# Tuning a nanobody against a thioredoxin family protein

The surface this nanobody covers is a helix and the neighbouring edge of a β-sheet on a thioredoxin family protein from Actinomycetota. The helix presents a small hydrophobic patch between charged side chains, while the sheet offers exposed backbone for hydrogen bonding.

Target sequence: MRIDLLHVADCPNLVVSRDRVVMALGRAGAAATVHEREVTTPEEAERSGMSGSPTILIDGLDPFRGAGPSLTCRLYRSGDTVEGAPPLDALIEAFTR

Starting nanobody: QVKLQESGGGLVQPGGSLRLSCASSVPISRFNLMGWYRQAPGKQRELVAGITSTGITDYADSVKGRFTISRDDAKNTVFLQMNSLTTEDTAVYYCNAIALERGVYVFYWGQGTQVTVSS

Predicted complex (target, then binder):
């Protein structure tokens, strides 16, 4: 399994996203390679599939179904809350499928 | 070269306690995650506990309330306090660390320490 963590320069949610990705991999027991990529242009966002920063791809597919290529901050819903990083439980579920 | 060395394993009776240590040859602030995995005979390696560089912890359901992971950055060491041990906790315990290096997450493993819970 290949995981890509796509982000813009100086993304404020990158540290928490890294933490959640590594914790979710440990919880899922999944064998994976994890790659971080900085995306700097709209053309790169389109080619890479980055739908706002950060974006997680599993084997090239966005499990959270982003709204389309973007260099802006991405929002993730967790119940009644909205945050700038994928929720840990949602990542665990996505890595176990 | 990153080296992880576990210590503190051994034989203990059910209901007893052990404290595992994992010493790193480099500052543990370099790692995004450090943790403990275990593998019992005939079973797959499973996560026991993890701690992030920011101090956020996570535990397997089977050990919640009994085990505590902690870190001491000044000693370059991560600890696992194991209380209320049962025979189901018998396994080789491995220290693990994950670091971002040149855009890729690199996994480091210790050689393991045996924990045996037996009356």
């Amino acid at each position: 399994m290949r995981i890509d963590l796509l982000h813009v320069a100086d993304c404020p949610n990158l540290v928490v996203s890294r933490d959640r990705v590594v914790m979710a991999l440990g919880r899922a027991g999944a064998a994976a390679t994890v790659h971080e990529r900085e995306v700097t242009t709209p053309e790169e966002a389109e080619r890479s599939g980055m739908s706002g920063s950060p974006t997680i791809l599993i084997d090239g597919l966005d499990p959270f179904r982003g709204a389309g290529p973007s260099l802006t901050c991405r929002l993730y819903r967790s119940g009644d809350t909205v945050e700038g990083a994928p929720p840990l439980d949602a990542l665990i579920e996505a890595f176990t499928r | 070269q990153v080296k992880l060395q576990e210590s503190g394993g051994g034989l203990v009776q059910p209901g007893g306690s052990l404290r595992l240590s994992c010493a790193s040859s480099v500052p543990i602030s370099r790692f995004n995650l450090m943790g403990w995995y275990r593998q019992a005979p005939g079973k797959q390696r499973e996560l026991v506990a993890g701690i992030t560089s920011t101090g956020i912890t996570d535990y397997a359901d089977s050990v919640k309330g009994r085990f505590t992971i902690s870190r001491d950055d000044a000693k370059n060491t991560v600890f696992l306090q194991m209380n209320s041990l049962t025979t189901e906790d018998t396994a080789v315990y491995y220290c693990n660390a994950i670091a971002l290096e040149r855009g890729v997450y690199v996994f480091y493993w210790g050689q393991g320490t045996q924990v045996t819970v037996s009356s």

Every structure here is computed, and every change in binding is a prediction rather than a measurement. Numbering runs sequentially along each chain and follows no antibody scheme.

At the start, the binder's CDR1, CDR2 and framework residue L47 lie against the target helix, around D19, V22, M23, G26 and R27. CDR3 reaches from that helix to the strand carrying target V34 and E36. Each candidate is made from, and compared with, the best design so far, which we call the working design.

## 1. D58→Q

D58, in CDR2, rests against target M23 and forms a salt bridge with target R27. With glutamine there, the candidate is expected to be a stronger binder, and it becomes the working design.

Q58 still touches both residues but trades the salt bridge for a hydrogen bond to the M23 backbone, while binder L33 loses contact with M23. An amide can donate a hydrogen bond to a backbone carbonyl, as a carboxylate cannot, which may explain the gain.

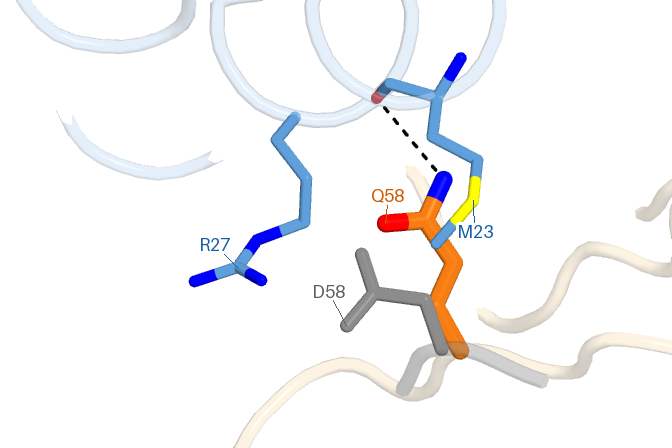
D58→Q beside target M23 and R27, with the old side chain gray, the new one orange and target residues blue. In every panel, a dashed line is a polar contact in that particular model; only those that persist from model to model count as bonds in the text.

## 2. Y105→F

In CDR3, Y105 lies across target V22, V34 and E36, pairing backbones with V34 and hydrogen bonding to E36. Removing its hydroxyl is predicted to diminish binding, so tyrosine stays.

F105 keeps the V22 and V34 contacts and reaches target R18, and binder L33 regains target M23. The ring loses E36, however, and the new packing apparently does not repay the missing hydrogen bond.

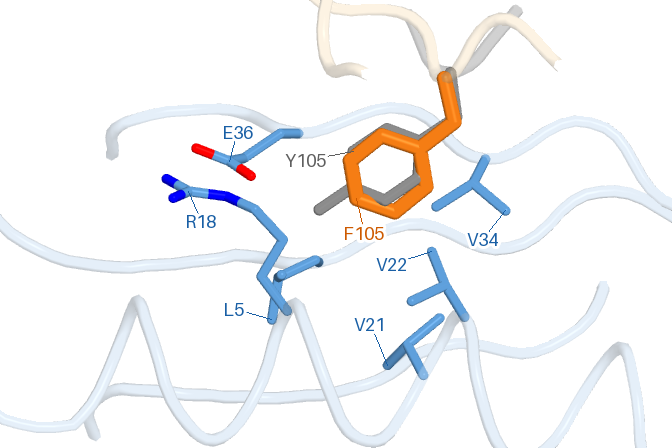
Y105→F among target R18, V22, V34 and E36.

## 3. L33→F and V104→W

L33 in CDR1 touches target V22, and V104 in CDR3 touches target H35. With both made aromatic, the modelled interaction gets much stronger, and the pair is carried forward.

F33 stays on V22, whereas W104 spreads over target R2, T33, V34 and H35. Binder N32 also picks up target R18. The broad indole lying on the sheet is a plausible source of the gain, although this candidate cannot separate the two swaps.

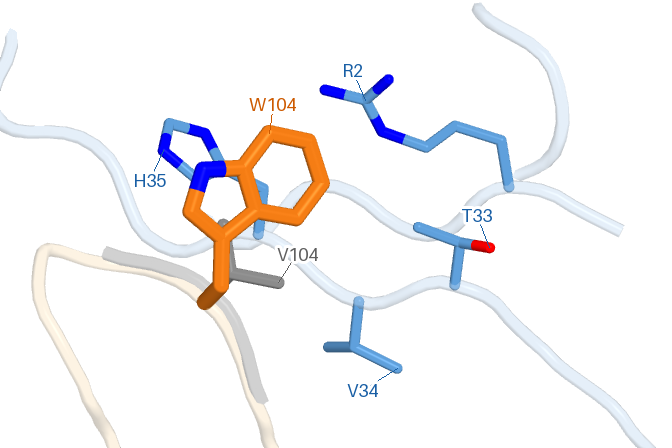
V104→W with target R2, T33, V34 and H35.

## 4. N32→E and G103→S

N32 in CDR1 sits against target R18, while G103 in CDR3 makes a main-chain hydrogen bond with target E36. Together these swaps are expected to hurt badly, and neither is kept.

The nanobody shifts. E32 meets target V22, and S103 pairs with target V34 instead of E36. Binder L100 likewise moves from E36 to V34, and the contacts around target G26 and R27 rearrange. The altered strand pairing probably matters, but either swap could have caused it.

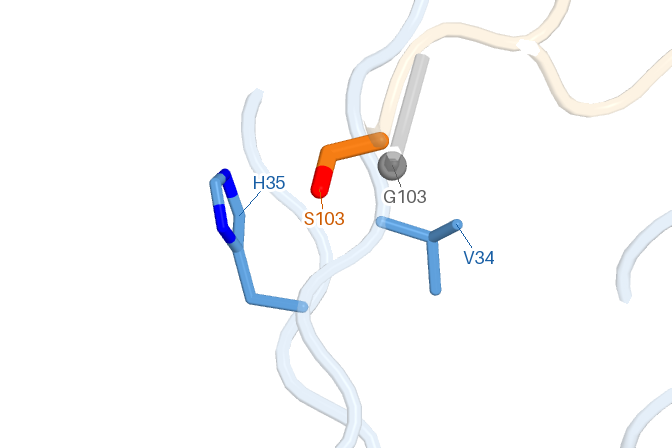
G103→S near target V34 and H35, with the old binder laid onto the new pose.

## 5. L100→Y and G103→A

Both CDR3 residues meet target E36, L100 by packing and G103 through its backbone. The candidate is expected to be a weaker binder and is set aside.

Both E36 contacts survive, with Y100 adding target R18 and A103 adding target H35. Meanwhile binder N32 loses R18 and W104 loses target T33, so the extra bulk may be displacing well-placed neighbours.

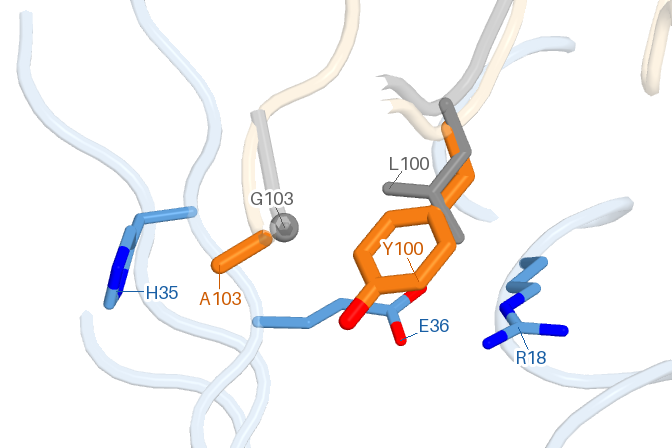
L100→Y and G103→A with target R18, H35 and E36.

## 6. G103→R

Here the glycine that pairs with the backbone of target E36 is swapped alone. Predicted binding is essentially unchanged, and the working design keeps glycine.

R103 preserves the pairing, leans on E36, hydrogen bonds to target H7 and forms a salt bridge with target E38, while binder N32 loses target R18. The cost of ordering and desolvating a long, charged side chain may cancel what the new contacts offer.

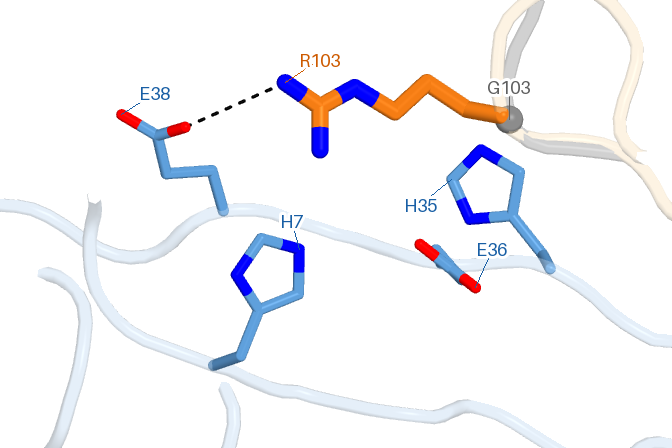
G103→R with target H7, H35, E36 and E38.

## 7. W104→E

W104 covers target R2, T33, V34 and H35. Putting glutamate in its place is expected to reduce affinity, and the swap is dropped.

E104 touches only H35 and forms no salt bridge with R2. The likely cost is the sheet surface that the indole had covered.

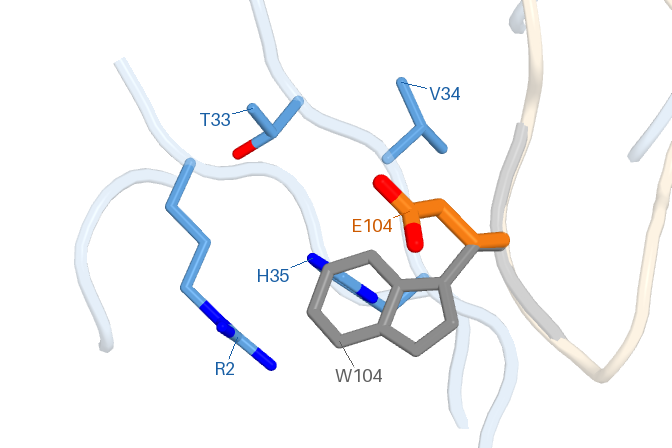
W104→E beside target R2, T33, V34 and H35.

## 8. W104→T

The same tryptophan, spanning target R2 and T33 through H35, now becomes threonine, a residue common in strands. The modelled interaction gets weaker, so W104 remains.

T104 makes a hydrogen bond to H35 but gives up the wider packing. Taken with the glutamate result, this suggests that the site rewards broad coverage more than a local polar contact.

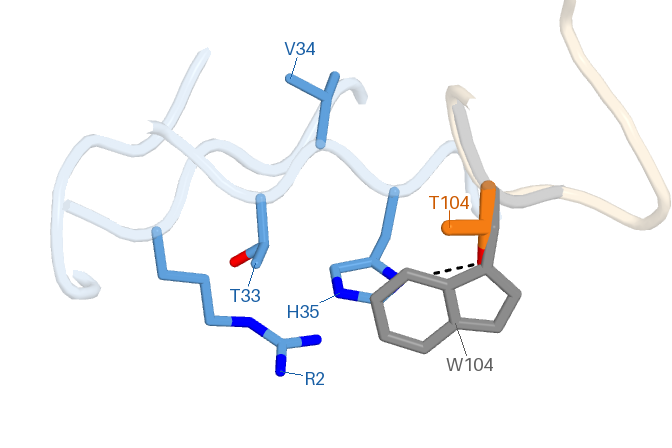
W104→T beside target R2, T33, V34 and H35.

## 9. I98→P

I98, near the start of CDR3, presses against target V22. Proline here is predicted to diminish binding sharply and is not adopted.

The nanobody can no longer be placed reliably on the target, so there are no new contacts to read. Proline lacks an amide hydrogen and restricts the backbone, which could distort the base of the loop.

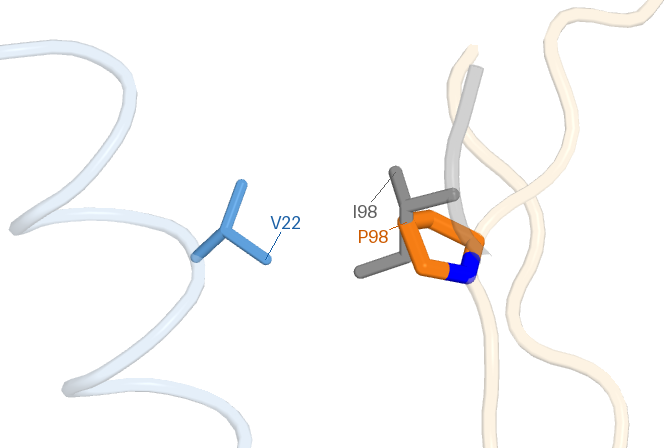
I98→P next to target V22.

## 10. T52→E and Y105→M

T52 in CDR2 lies against target D19 and M23, and Y105 bridges target V22, V34 and E36. This candidate is expected to be a far weaker binder, leaving the working design as it is.

No trustworthy bound arrangement emerges. Glutamate could be repelled by D19, and methionine lacks the ring and hydroxyl of tyrosine, but their shares of the loss cannot be told apart.

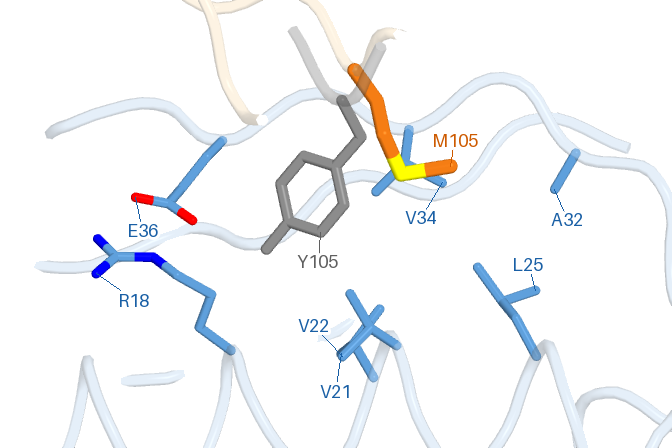
Y105→M near target V22, V34 and E36, with the variant laid onto the earlier design's pose.

## 11. Y59→R and Y105→S

Y59 in CDR2 has no consistent contact with the target, whereas Y105 touches target V22 and hydrogen bonds with V34 and E36. The swaps are expected to reduce affinity greatly, and both are discarded.

R59 finds no steady partner either. S105 bonds to the backbone of target A32 instead of V34, binder L100 loses E36, and the helix contacts rearrange. Serine may be too small to hold CDR3 in register, though an indirect effect of R59 remains possible.

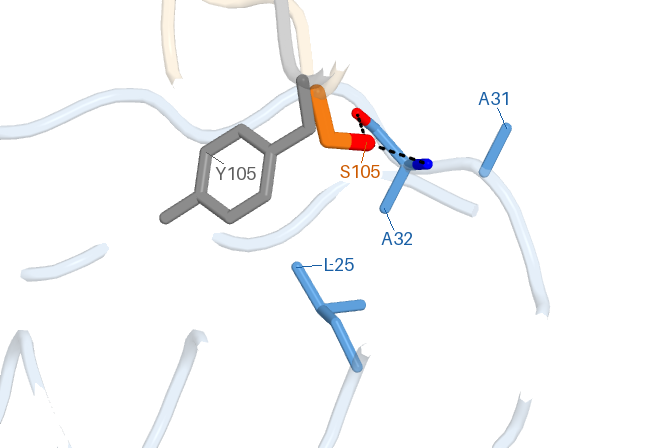
Y105→S with target L25, A31 and A32, with the old binder laid onto the new pose.

## 12. G103→R and Y105→F

G103 pairs with the backbone of target E36, while Y105 hydrogen bonds to that same residue and contacts target V22 and V34. When these swaps are combined, the modelled interaction gets much weaker, and neither goes forward.

The bound position is too uncertain for contacts to explain this. Arginine alone made little difference and phenylalanine was unfavorable in an earlier design, so perhaps the loop tolerates change at 103 less well without the tyrosine hydroxyl.

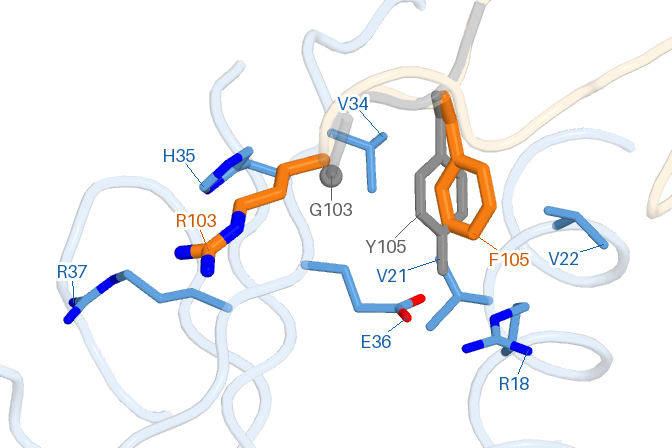
G103→R and Y105→F near target V22, V34, H35 and E36, with the variant laid onto the earlier design's pose.

## 13. N32→L

N32, which touches target R18, is swapped for a nonpolar residue of similar size. Leucine is predicted to boost binding and joins the working design.

L32 settles on target V22, which binder F33, I98 and Y105 already touch, and binder T54 gains packing against target D19. Fuller hydrophobic burial of V22 is the likely benefit. Glutamate also reached V22 in candidate 4, but a charged group is a poor partner for valine.

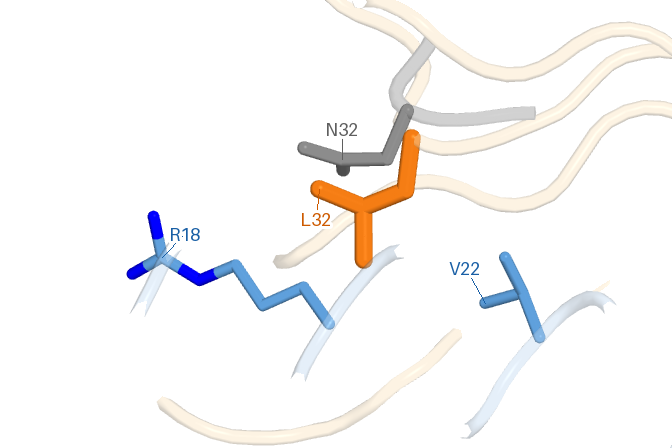
N32→L with target R18 and V22.

## 14. G103→Y

G103, with its main-chain bond to target E36, now takes an aromatic side chain. Expected affinity stays about level, so glycine is retained.

Y103 keeps the bond and adds packing on target H35. Binder W104 already covers that histidine, which may leave little to gain.

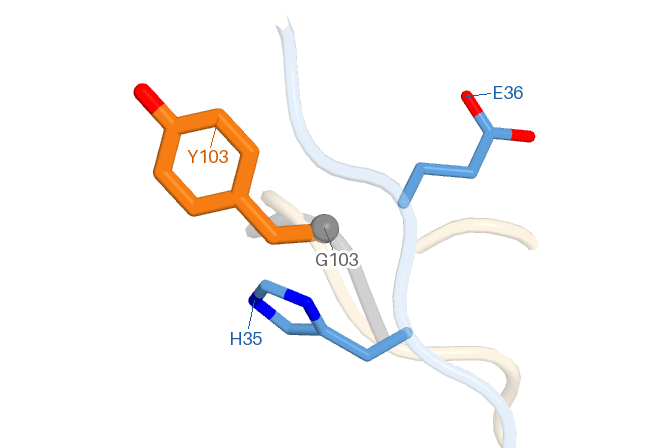
G103→Y beside target H35 and E36.

## 15. T52→V and G103→L

T52 contacts target D19 and M23, and G103 pairs with target E36. These swaps are expected neither to help nor to hurt overall, and the working design stands.

V52 and L103 reproduce the old contacts, while binder W104 loses target T33. Valine has nearly the shape of threonine and the bond at 103 uses only backbone atoms, which probably accounts for the even result.

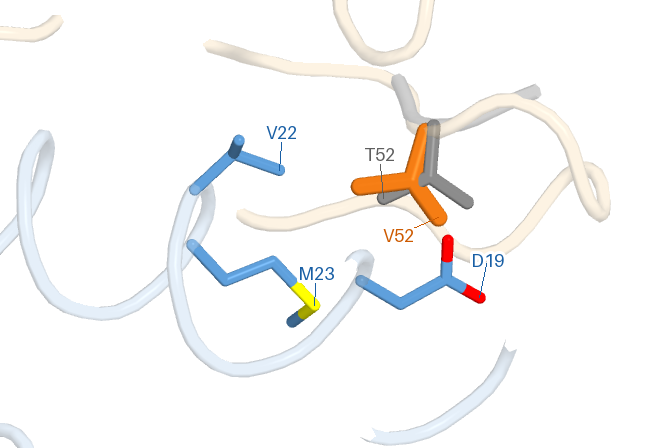
T52→V with target D19, V22 and M23.

## 16. I98→M and L100→D

In CDR3, I98 rests on target V22 and L100 on target E36. The pair is predicted to diminish binding substantially and is rejected.

M98 keeps V22 and reaches target L25, and binder Y37, L47 and Q58 add contacts around target G26 and R27. D100, however, has no stable partner. Replacing leucine with a negative charge near E36 is a plausible cause, although methionine is not tested alone.

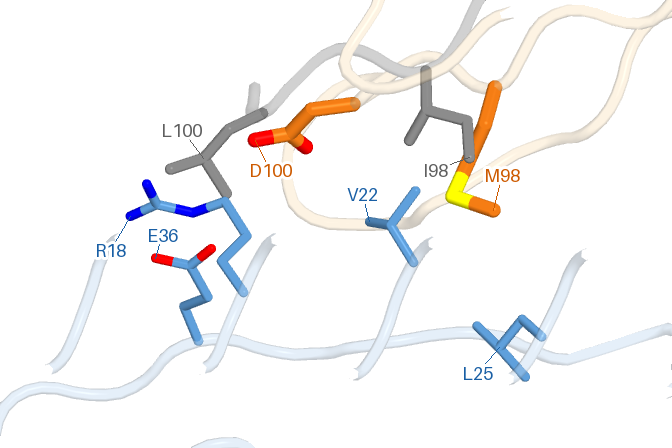
I98→M and L100→D with target R18, V22, L25 and E36.

## The resulting design and what the target wants

The best design overall is candidate 13, carrying N32→L, L33→F, D58→Q and V104→W. It is expected to be a much stronger binder than the starting nanobody, and its interface is modelled with confidence.

Final sequence: QVKLQESGGGLVQPGGSLRLSCASSVPISRFLFMGWYRQAPGKQRELVAGITSTGITQYADSVKGRFTISRDDAKNTVFLQMNSLTTEDTAVYYCNAIALERGWYVFYWGQGTQVTVSS

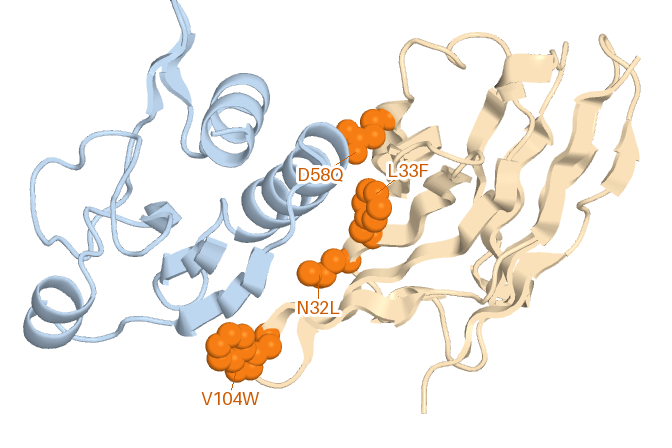
The whole final complex, with the target pale blue, the binder pale orange and the side chains that differ from the start as orange spheres.

On the helix, the predictions favor a hydrophobic collar around target V22, supplied by binder L32, F33, I98 and Y105. Target M23 is covered by binder T52, I56 and Q58, with a neutral hydrogen bond donor preferred to aspartate at 58. A compact, branched side chain appears sufficient at binder position 52, beside the hydrogen bond from T54 to target D19.

On the sheet, they favor keeping binder positions 103 and 105 paired with the backbones of target E36 and V34. A broad aromatic suits 104, and tyrosine suits 105, where it can both pack and hydrogen bond. Position 103 can accept large side chains, but without predicted benefit.

The predictions argue against replacing binder Y105, shrinking W104 or putting proline at 98. Acidic residues at binder positions 32, 52 and 100 also look unwise, though each appears only alongside another swap. Added contacts, even salt bridges, do not by themselves mean better predicted binding, and the favored designs keep their strand pairing intact while covering the helix's nonpolar patch.